How can a small protein grip a surface that is partly greasy and partly charged? This site on serine acetyltransferase from Nocardioidaceae combines nonpolar side chains on strands with loops bearing charges, rings and backbone hydrogen-bonding groups. A binder must cover the former while replacing the water it strips from the latter. Every structure and outcome here is computed, and no binding was measured.

Target sequence: MVTPSSDAPSFRDLVFSDYARYRPGARQGWLHVLLRVPSVPGLLASLLLRSQQCLFRSGHVTAAHSLRTLGNVLVGADFGAGMQVGRGFMLAHPVGVTIGFGLVIGDDVTFAGGVTCAARHYDARPGREQEFATIGDGVLIGANAVLVGGVTIGRNAVVGANSVVLSDVPEDAVVMGSPARRVGTREDAS

Starting binder, a 64-residue minibinder with two helices: MSREELIARLKELLAEEKRIIDRYVAAIFRANKGDEEGKAEANRLADEQDRISAEIDRVVEELQ

Modelled complex:
């Protein structure tokens, strides 16, 4: 038997956790998920993201990279193969979303449309790893926001639409602008 | 420099940083589509933003 022995969520668990974000309270099941793909804009993108993630974790790196191209063609999104994405990830509008290799995303994160998580540099530079953002649980990333380099977005933070994030965002902060600056605190923060 | 001169310099630097960031984001979008000239531009503008950010920090420190 090759059943995973870890506490890590299965492919099914991740897909269903994402589906619950798009359809709160809806019945879970593969038939329910697949029937909703044509009518729920981000669900196909979530399925592709989770498939790519699963293939990468299983050592099928070339297949994961090939699925990246399919995602670009089918949903207009580009998901880096080495990304780590927690439970309940919601792509409210997947078109134009770009997630670079090595991005780390916590649980219950929401991306609006056109979100770009990009490297700071596009040439080879000495260092540990080409760094991409680390995004804490419950973060909301507004439409067309750009997260550049290895910034940390603290738990429950909100990044406003059209913002360019070049530095870390504290937990529970609301940031806006280009460059993004703190404009408030999320009221439901704990 | 006088405090007034430092404040004027800071305003100038912040405006320039905003212009650099606007071009940098545009270059990022081209780079993500595979445009090699976009990648080169993004690299250059990242370095320019680092330089102007450091100068802004120096002026802010002098004002304190």

Each variant is made from, and compared with, the best design so far, called the incumbent. Mutations are always in the binder.

What does V25L/K39V do to the starting design? It is expected to be a much weaker binder. In helix 1, V25 rests on target V164, while in helix 2, K39 lies against target Y122. The variant cannot be placed reliably, so its contacts are unknown. A larger leucine may crowd the first spot, or a short valine may fail to reach the second.

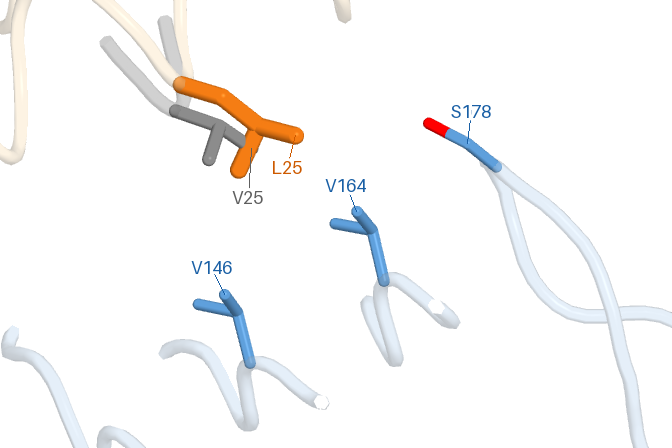
V25L near target V146, V164 and S178, with the old side chain gray, the new one orange and target residues blue. Dashes in these pictures mark polar contacts in a single prediction; some don't hold up in repeat predictions, and the text doesn't count them.

How does A31L, in helix 1, fare? It ranks worse. Leucine touches target Y122 as alanine does, and binder I28 gains target A118, but binder N32 and A42 both lose their contacts with Y122. The extra bulk probably disturbs the way neighboring residues surround the ring.

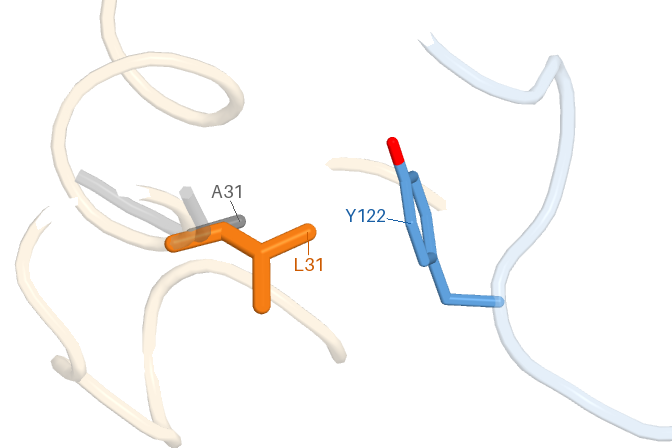
A31L beside target Y122.

Does K18R change anything? It is predicted to be neutral. Both positive side chains only graze target S178 from helix 1. Binder E17 gains contact with target P179 and a salt bridge to R181, and binder N43 gains a hydrogen bond to target D123, yet these bring no net advantage. Lysine stays.

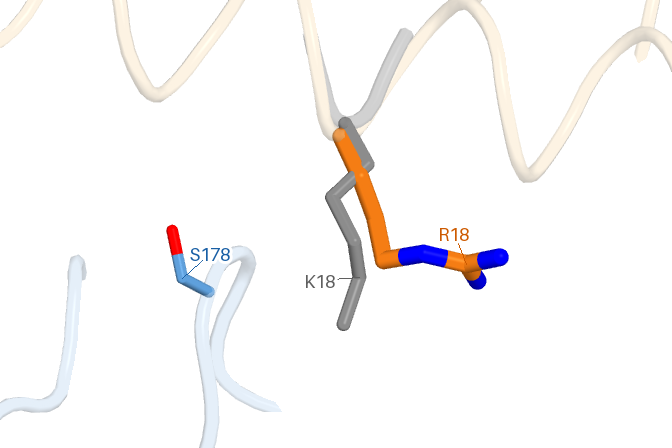
K18R beside target S178.

What about K39E/A42I, both in helix 2? The pair is disfavored by the calculation. K39 and A42 both lie against target Y122, and without them the binder's position is uncertain. Reversing the charge or putting a branched side chain beside the ring could be responsible.

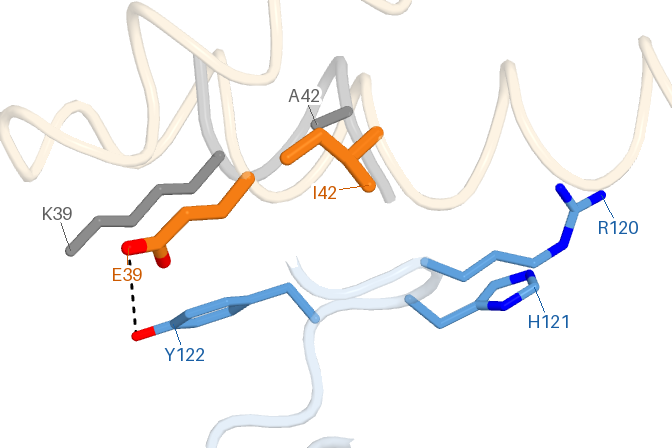
K39E/A42I near target R120, H121 and Y122.

Can leucine stand in for aspartate in D47L? The change is predicted to be strongly deleterious. From helix 2, D47 hydrogen-bonds to target H121 and forms a salt bridge with R125. The variant has no dependable placement. Leucine can make neither interaction, which suggests that this polar patch needs a polar partner.

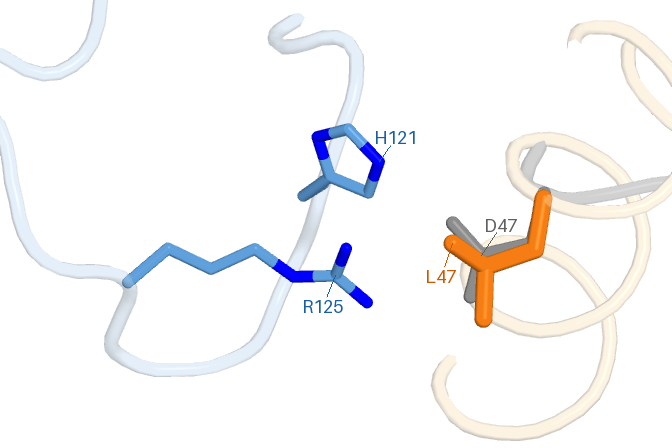
D47L, laid onto the earlier design's pose, near target H121 and R125.

What follows from L14Y, in helix 1? It is predicted to be beneficial and becomes the incumbent. Tyrosine, like leucine, only brushes target R181. Binder E17 gains contact with target P179 and a salt bridge to R181, while binder F29 loses target V146. An aromatic ring can lie favorably against arginine, but the same E17 contacts appear with neutral K18R, so the contacts leave this gain unexplained.

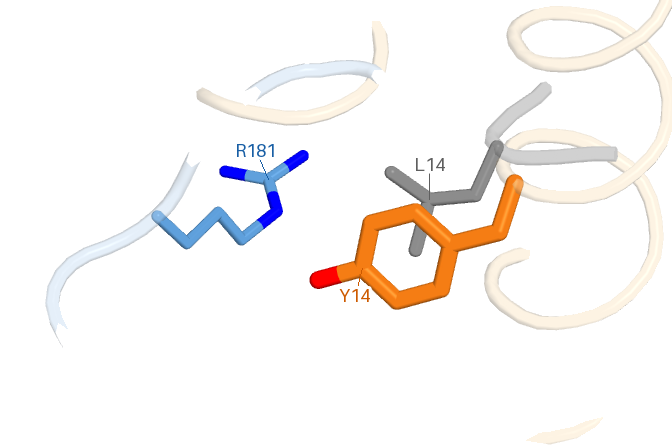
L14Y beside target R181.

How does helix 1 respond to I21V/F29H? The variant is expected to be a stronger binder, and both mutations are carried forward. The smaller valine keeps isoleucine's contacts with target V164, L166, S178 and P179. Histidine only skims target T116 and V146, whereas phenylalanine rests on T116. Binder D22 gains a hydrogen bond to target S178. The helix may sit more comfortably, but neither mutation can be credited alone.

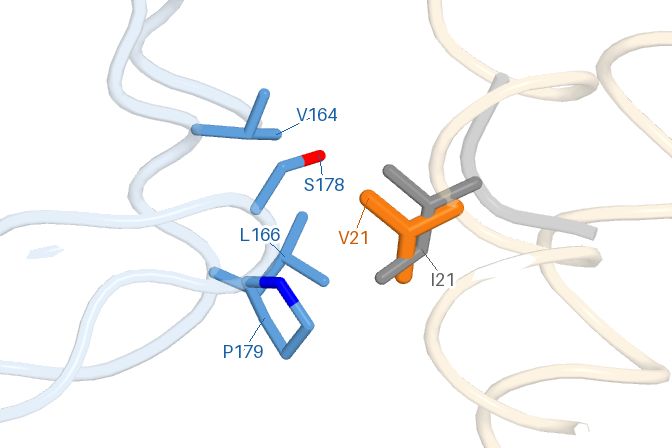
I21V among target V164, L166, S178 and P179.

What happens with V21Y/Q49D? The variant is far less likely to bind, by the model, and finds no convincing position. Tyrosine may be too large for the patch that V21 covers around target V164 and P179. In helix 2, Q49 hydrogen-bonds to target R120 and touches L166, and the shorter, charged aspartate may be unable to serve both.

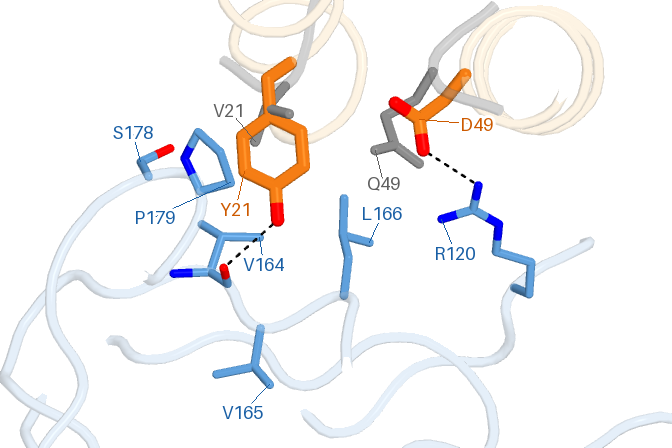
V21Y/Q49D near target R120, V164, L166, S178 and P179.

Where does E17P/A42K land? It ranks far worse. Proline gives up E17's contact with target P179 and its salt bridge to R181, and may distort helix 1. K42 keeps target Y122, adds H121 and hydrogen-bonds to the A119 backbone. Despite further gains by binder K39 and N43, binder V21, D22 and A31 lose target L166, S178 and Y122, respectively. New contacts on one helix apparently cannot offset disruption of the other.

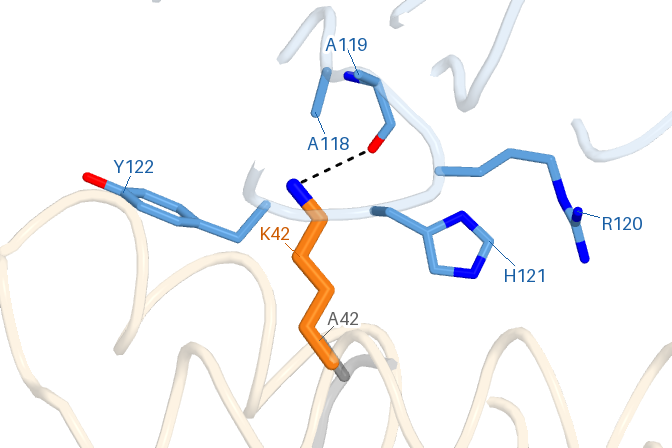
A42K near target A119, R120, H121 and Y122.

What is the effect of K18F/Y24S, both in helix 1? The pair is strongly disfavored by the calculation, which yields no trustworthy complex. K18 only grazes target S178 and P179, but Y24 covers target V148 and L166 and hydrogen-bonds to the R120 backbone. Serine keeps a hydroxyl without the ring's reach or nonpolar surface, making it the likelier cause, though this is not isolated.

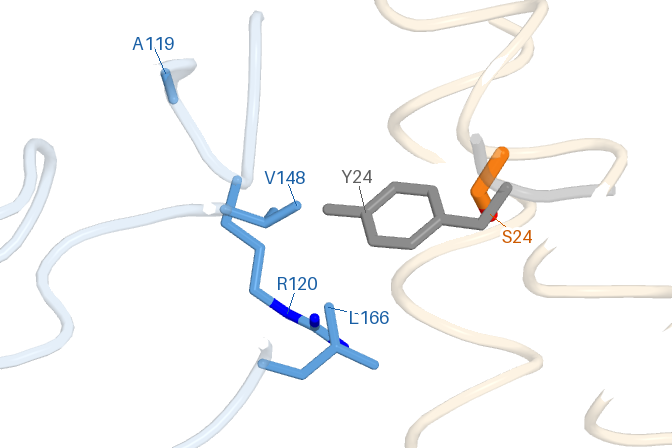
Y24S near target A119, R120, V148 and L166.

How do the three mutations I28L/N43D/D47Q fare? Together they are predicted to be strongly deleterious. L28 trades isoleucine's contact with target V148 for A118 and Y122. D43 keeps asparagine's hydrogen bond to the target Y122 backbone and adds one to that of D123, but brings negative charge near this acidic residue. Q47 loses aspartate's links to target H121 and R125, and binder V21 loses target L166. Any of the three could contribute.

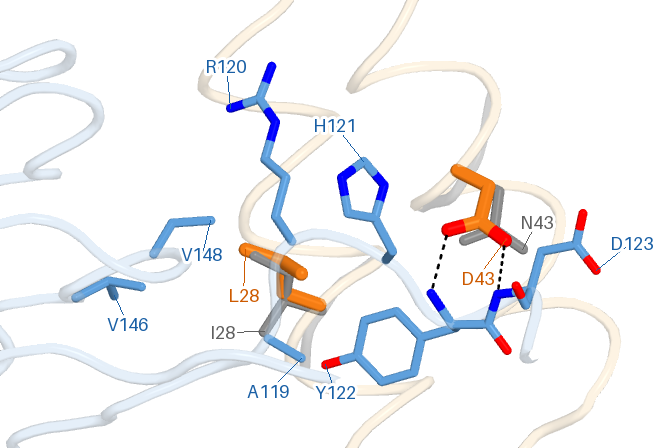
I28L/N43D near target A119, Y122, D123, V146 and V148.

What does N43K do by itself? It is expected to make a much weaker binder. From helix 2, asparagine hydrogen-bonds to the target Y122 backbone and nestles against Y122 and D123. Lysine merely brushes target H121, and binder D47 loses its salt bridge to target R125. A compact amide seems to fit this loop better than a long, positive side chain.

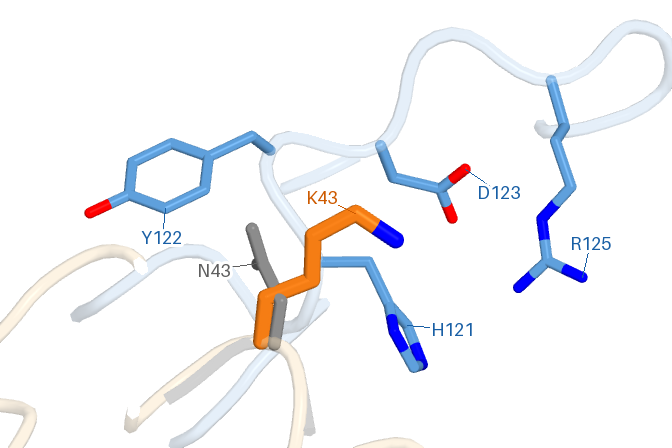
N43K near target H121, Y122, D123 and R125.

And H29Q/N43E? This variant ranks far worse. Q29 loses histidine's light touch on target T116 and V146. E43 hydrogen-bonds to target H121 and the backbone of Y122 and D123, but no longer rests against the latter two, and binder D47 loses target R125. Extra hydrogen bonds may not compensate for a poorer fit or for neighboring negative charges.

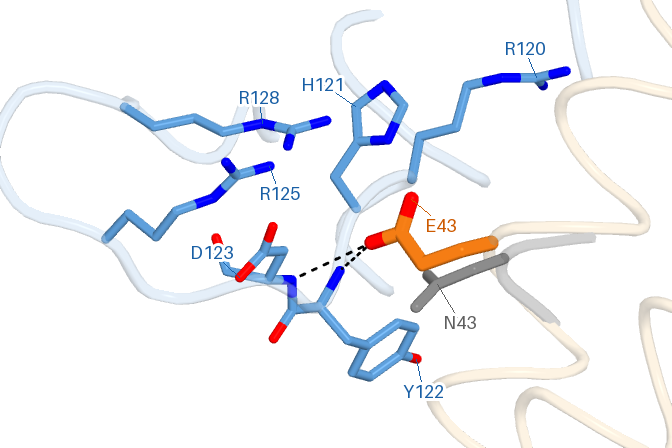
N43E near target H121, Y122, D123, R125 and R128.

What comes of N32D/A46S? The variant is less likely to bind, by the model. In helix 1, D32 retains asparagine's hydrogen bond to target Y122. In helix 2, S46 keeps the backbone hydrogen bond to target R120 and adds another, but loses alanine's close fit against R120 and H121. Both mutations add polarity, and the cost of shedding water may outweigh the return.

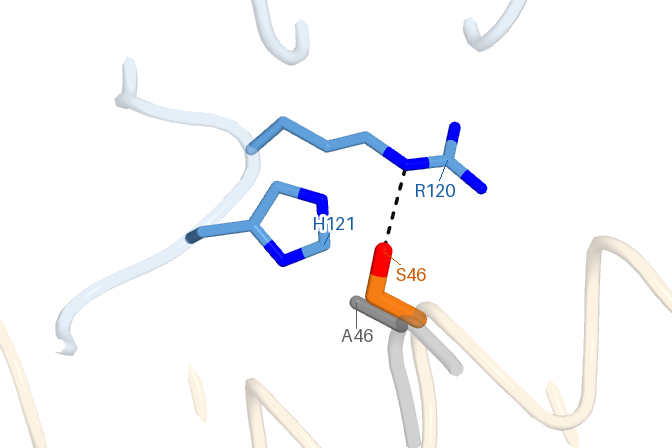
A46S beside target R120 and H121.

How does N32M/A46P compare? It is strongly disfavored by the calculation. Methionine exchanges the hydrogen bond to target Y122 for contact with T98 and T116, while binder I28 gains Y122. Proline loses alanine's backbone hydrogen bond to target R120 and scarcely meets that residue. Binder Q49 and D47 also lose their bonds to target R120 and R125, respectively. Proline lacks an amide hydrogen and plausibly bends helix 2.

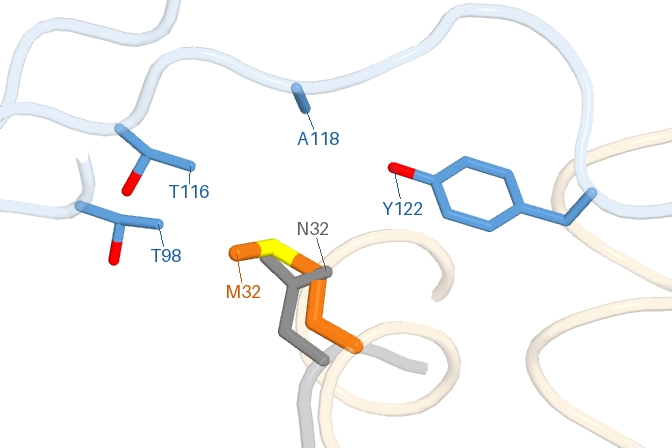
N32M near target T98, T116, A118 and Y122.

What about R19E/N32M/V60E? The variant is favored by the calculation, and all three mutations enter the incumbent. M32 replaces the hydrogen bond to target Y122 with a broad contact across T98, T116, A118 and Y122, although binder D47 loses its salt bridge to target R125. Positions 19 and 60 have no lasting target contact before or after. Methionine's flexible, nonpolar chain is a plausible explanation, which would implicate proline in the previous variant, but the added negative charge could also matter.

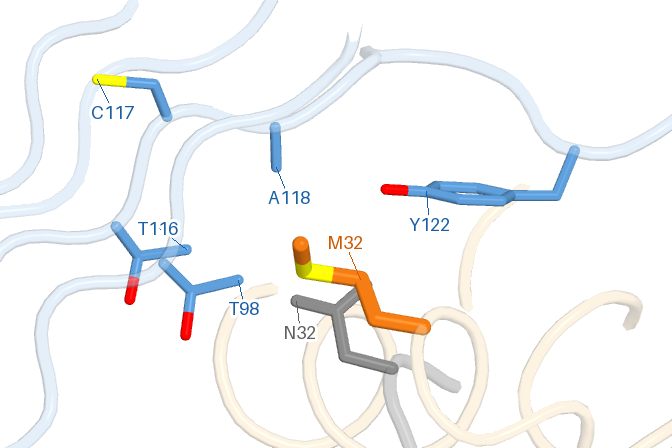
N32M among target T98, T116, C117, A118 and Y122.

What does K39V/N43H do in helix 2? It is predicted to be strongly deleterious, and the binder's placement becomes unreliable. In the incumbent, K39 leans on target Y122, while N43 hydrogen-bonds to the Y122 backbone and to D123. A histidine ring may not reproduce that geometry, but K39V also appears in an earlier disfavored pair, so either could be at fault.

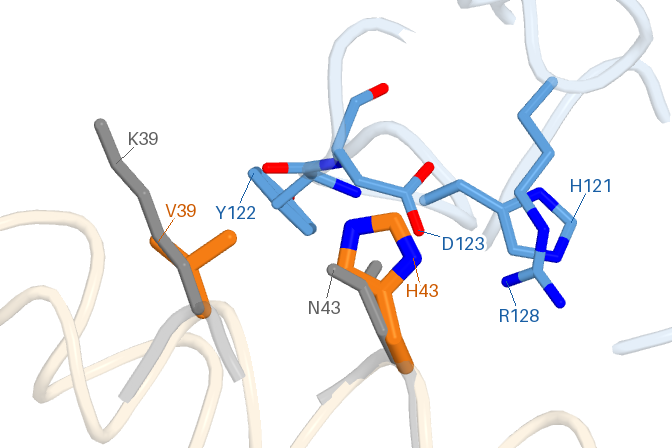
K39V/N43H, laid onto the earlier design's pose, near target H121, Y122, D123 and R128.

How does V21I/N43L fare? It is expected to be a much weaker binder, with no credible docking position. Isoleucine already fits the patch around target V164 and P179 in the starting design. Suspicion therefore falls on leucine, whose side chain resembles asparagine's in size but cannot hydrogen-bond to target Y122 or D123.

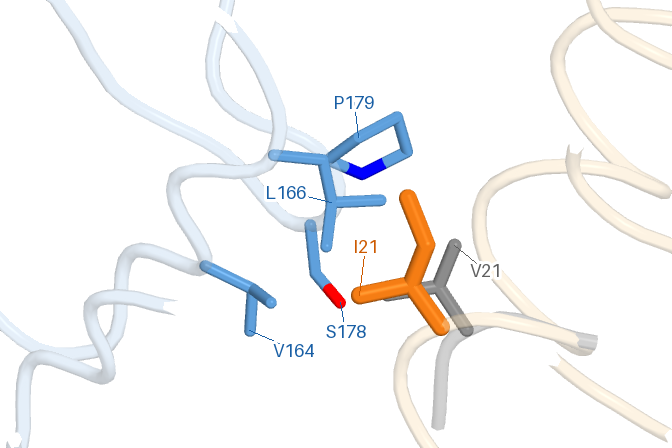
V21I, laid onto the earlier design's pose, among target V164, L166, S178 and P179.

The best design overall carries L14Y/R19E/I21V/F29H/N32M/V60E. It ranks far better than the start, and its interface is predicted with confidence. In this complex, binder Y14 rests on target R181, binder H29 hydrogen-bonds to target T116, and binder D47 pairs with target R128.

Final binder: MSREELIARLKELYAEEKEIVDRYVAAIHRAMKGDEEGKAEANRLADEQDRISAEIDRVEEELQ

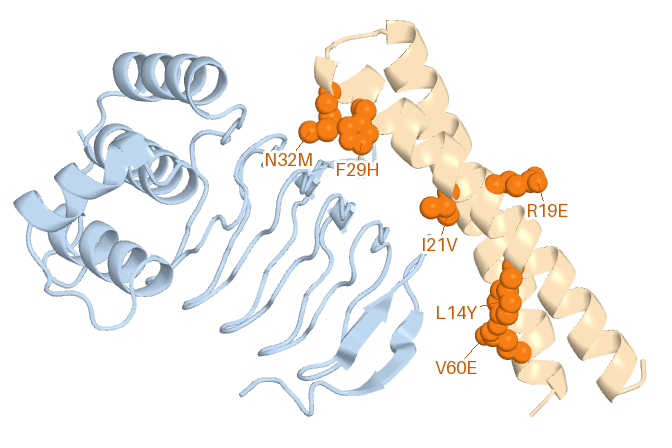
The whole final complex, with the target pale blue, the binder pale orange and side chains that differ from the start as orange spheres.

For this target, the predictions favor a largely nonpolar face on binder helix 1: a modest branched side chain at 21, tyrosine at 24, valine at 25 and isoleucine at 28, covering target V148, V164, L166 and P179. Methionine at 32 appears to suit the surface between target T98 and Y122. At the edge, binder Y14 and E17 meet target R181.

On helix 2, they favor precise polar contacts with the target loop around R120 to D123: asparagine at 43, aspartate at 47, and Q49 and D50 facing target R120. Binder alanines at 31, 42 and 46 appear to leave room for that loop, with K39 alongside target Y122. The predictions argue against added bulk at 31, leucine at 47 and replacing N43, since every variant that changes it ranks far worse. With less certainty, because these changes come in combination, they also disfavor a large ring at 21, losing the ring at 24, valine at 39 and proline within either helix.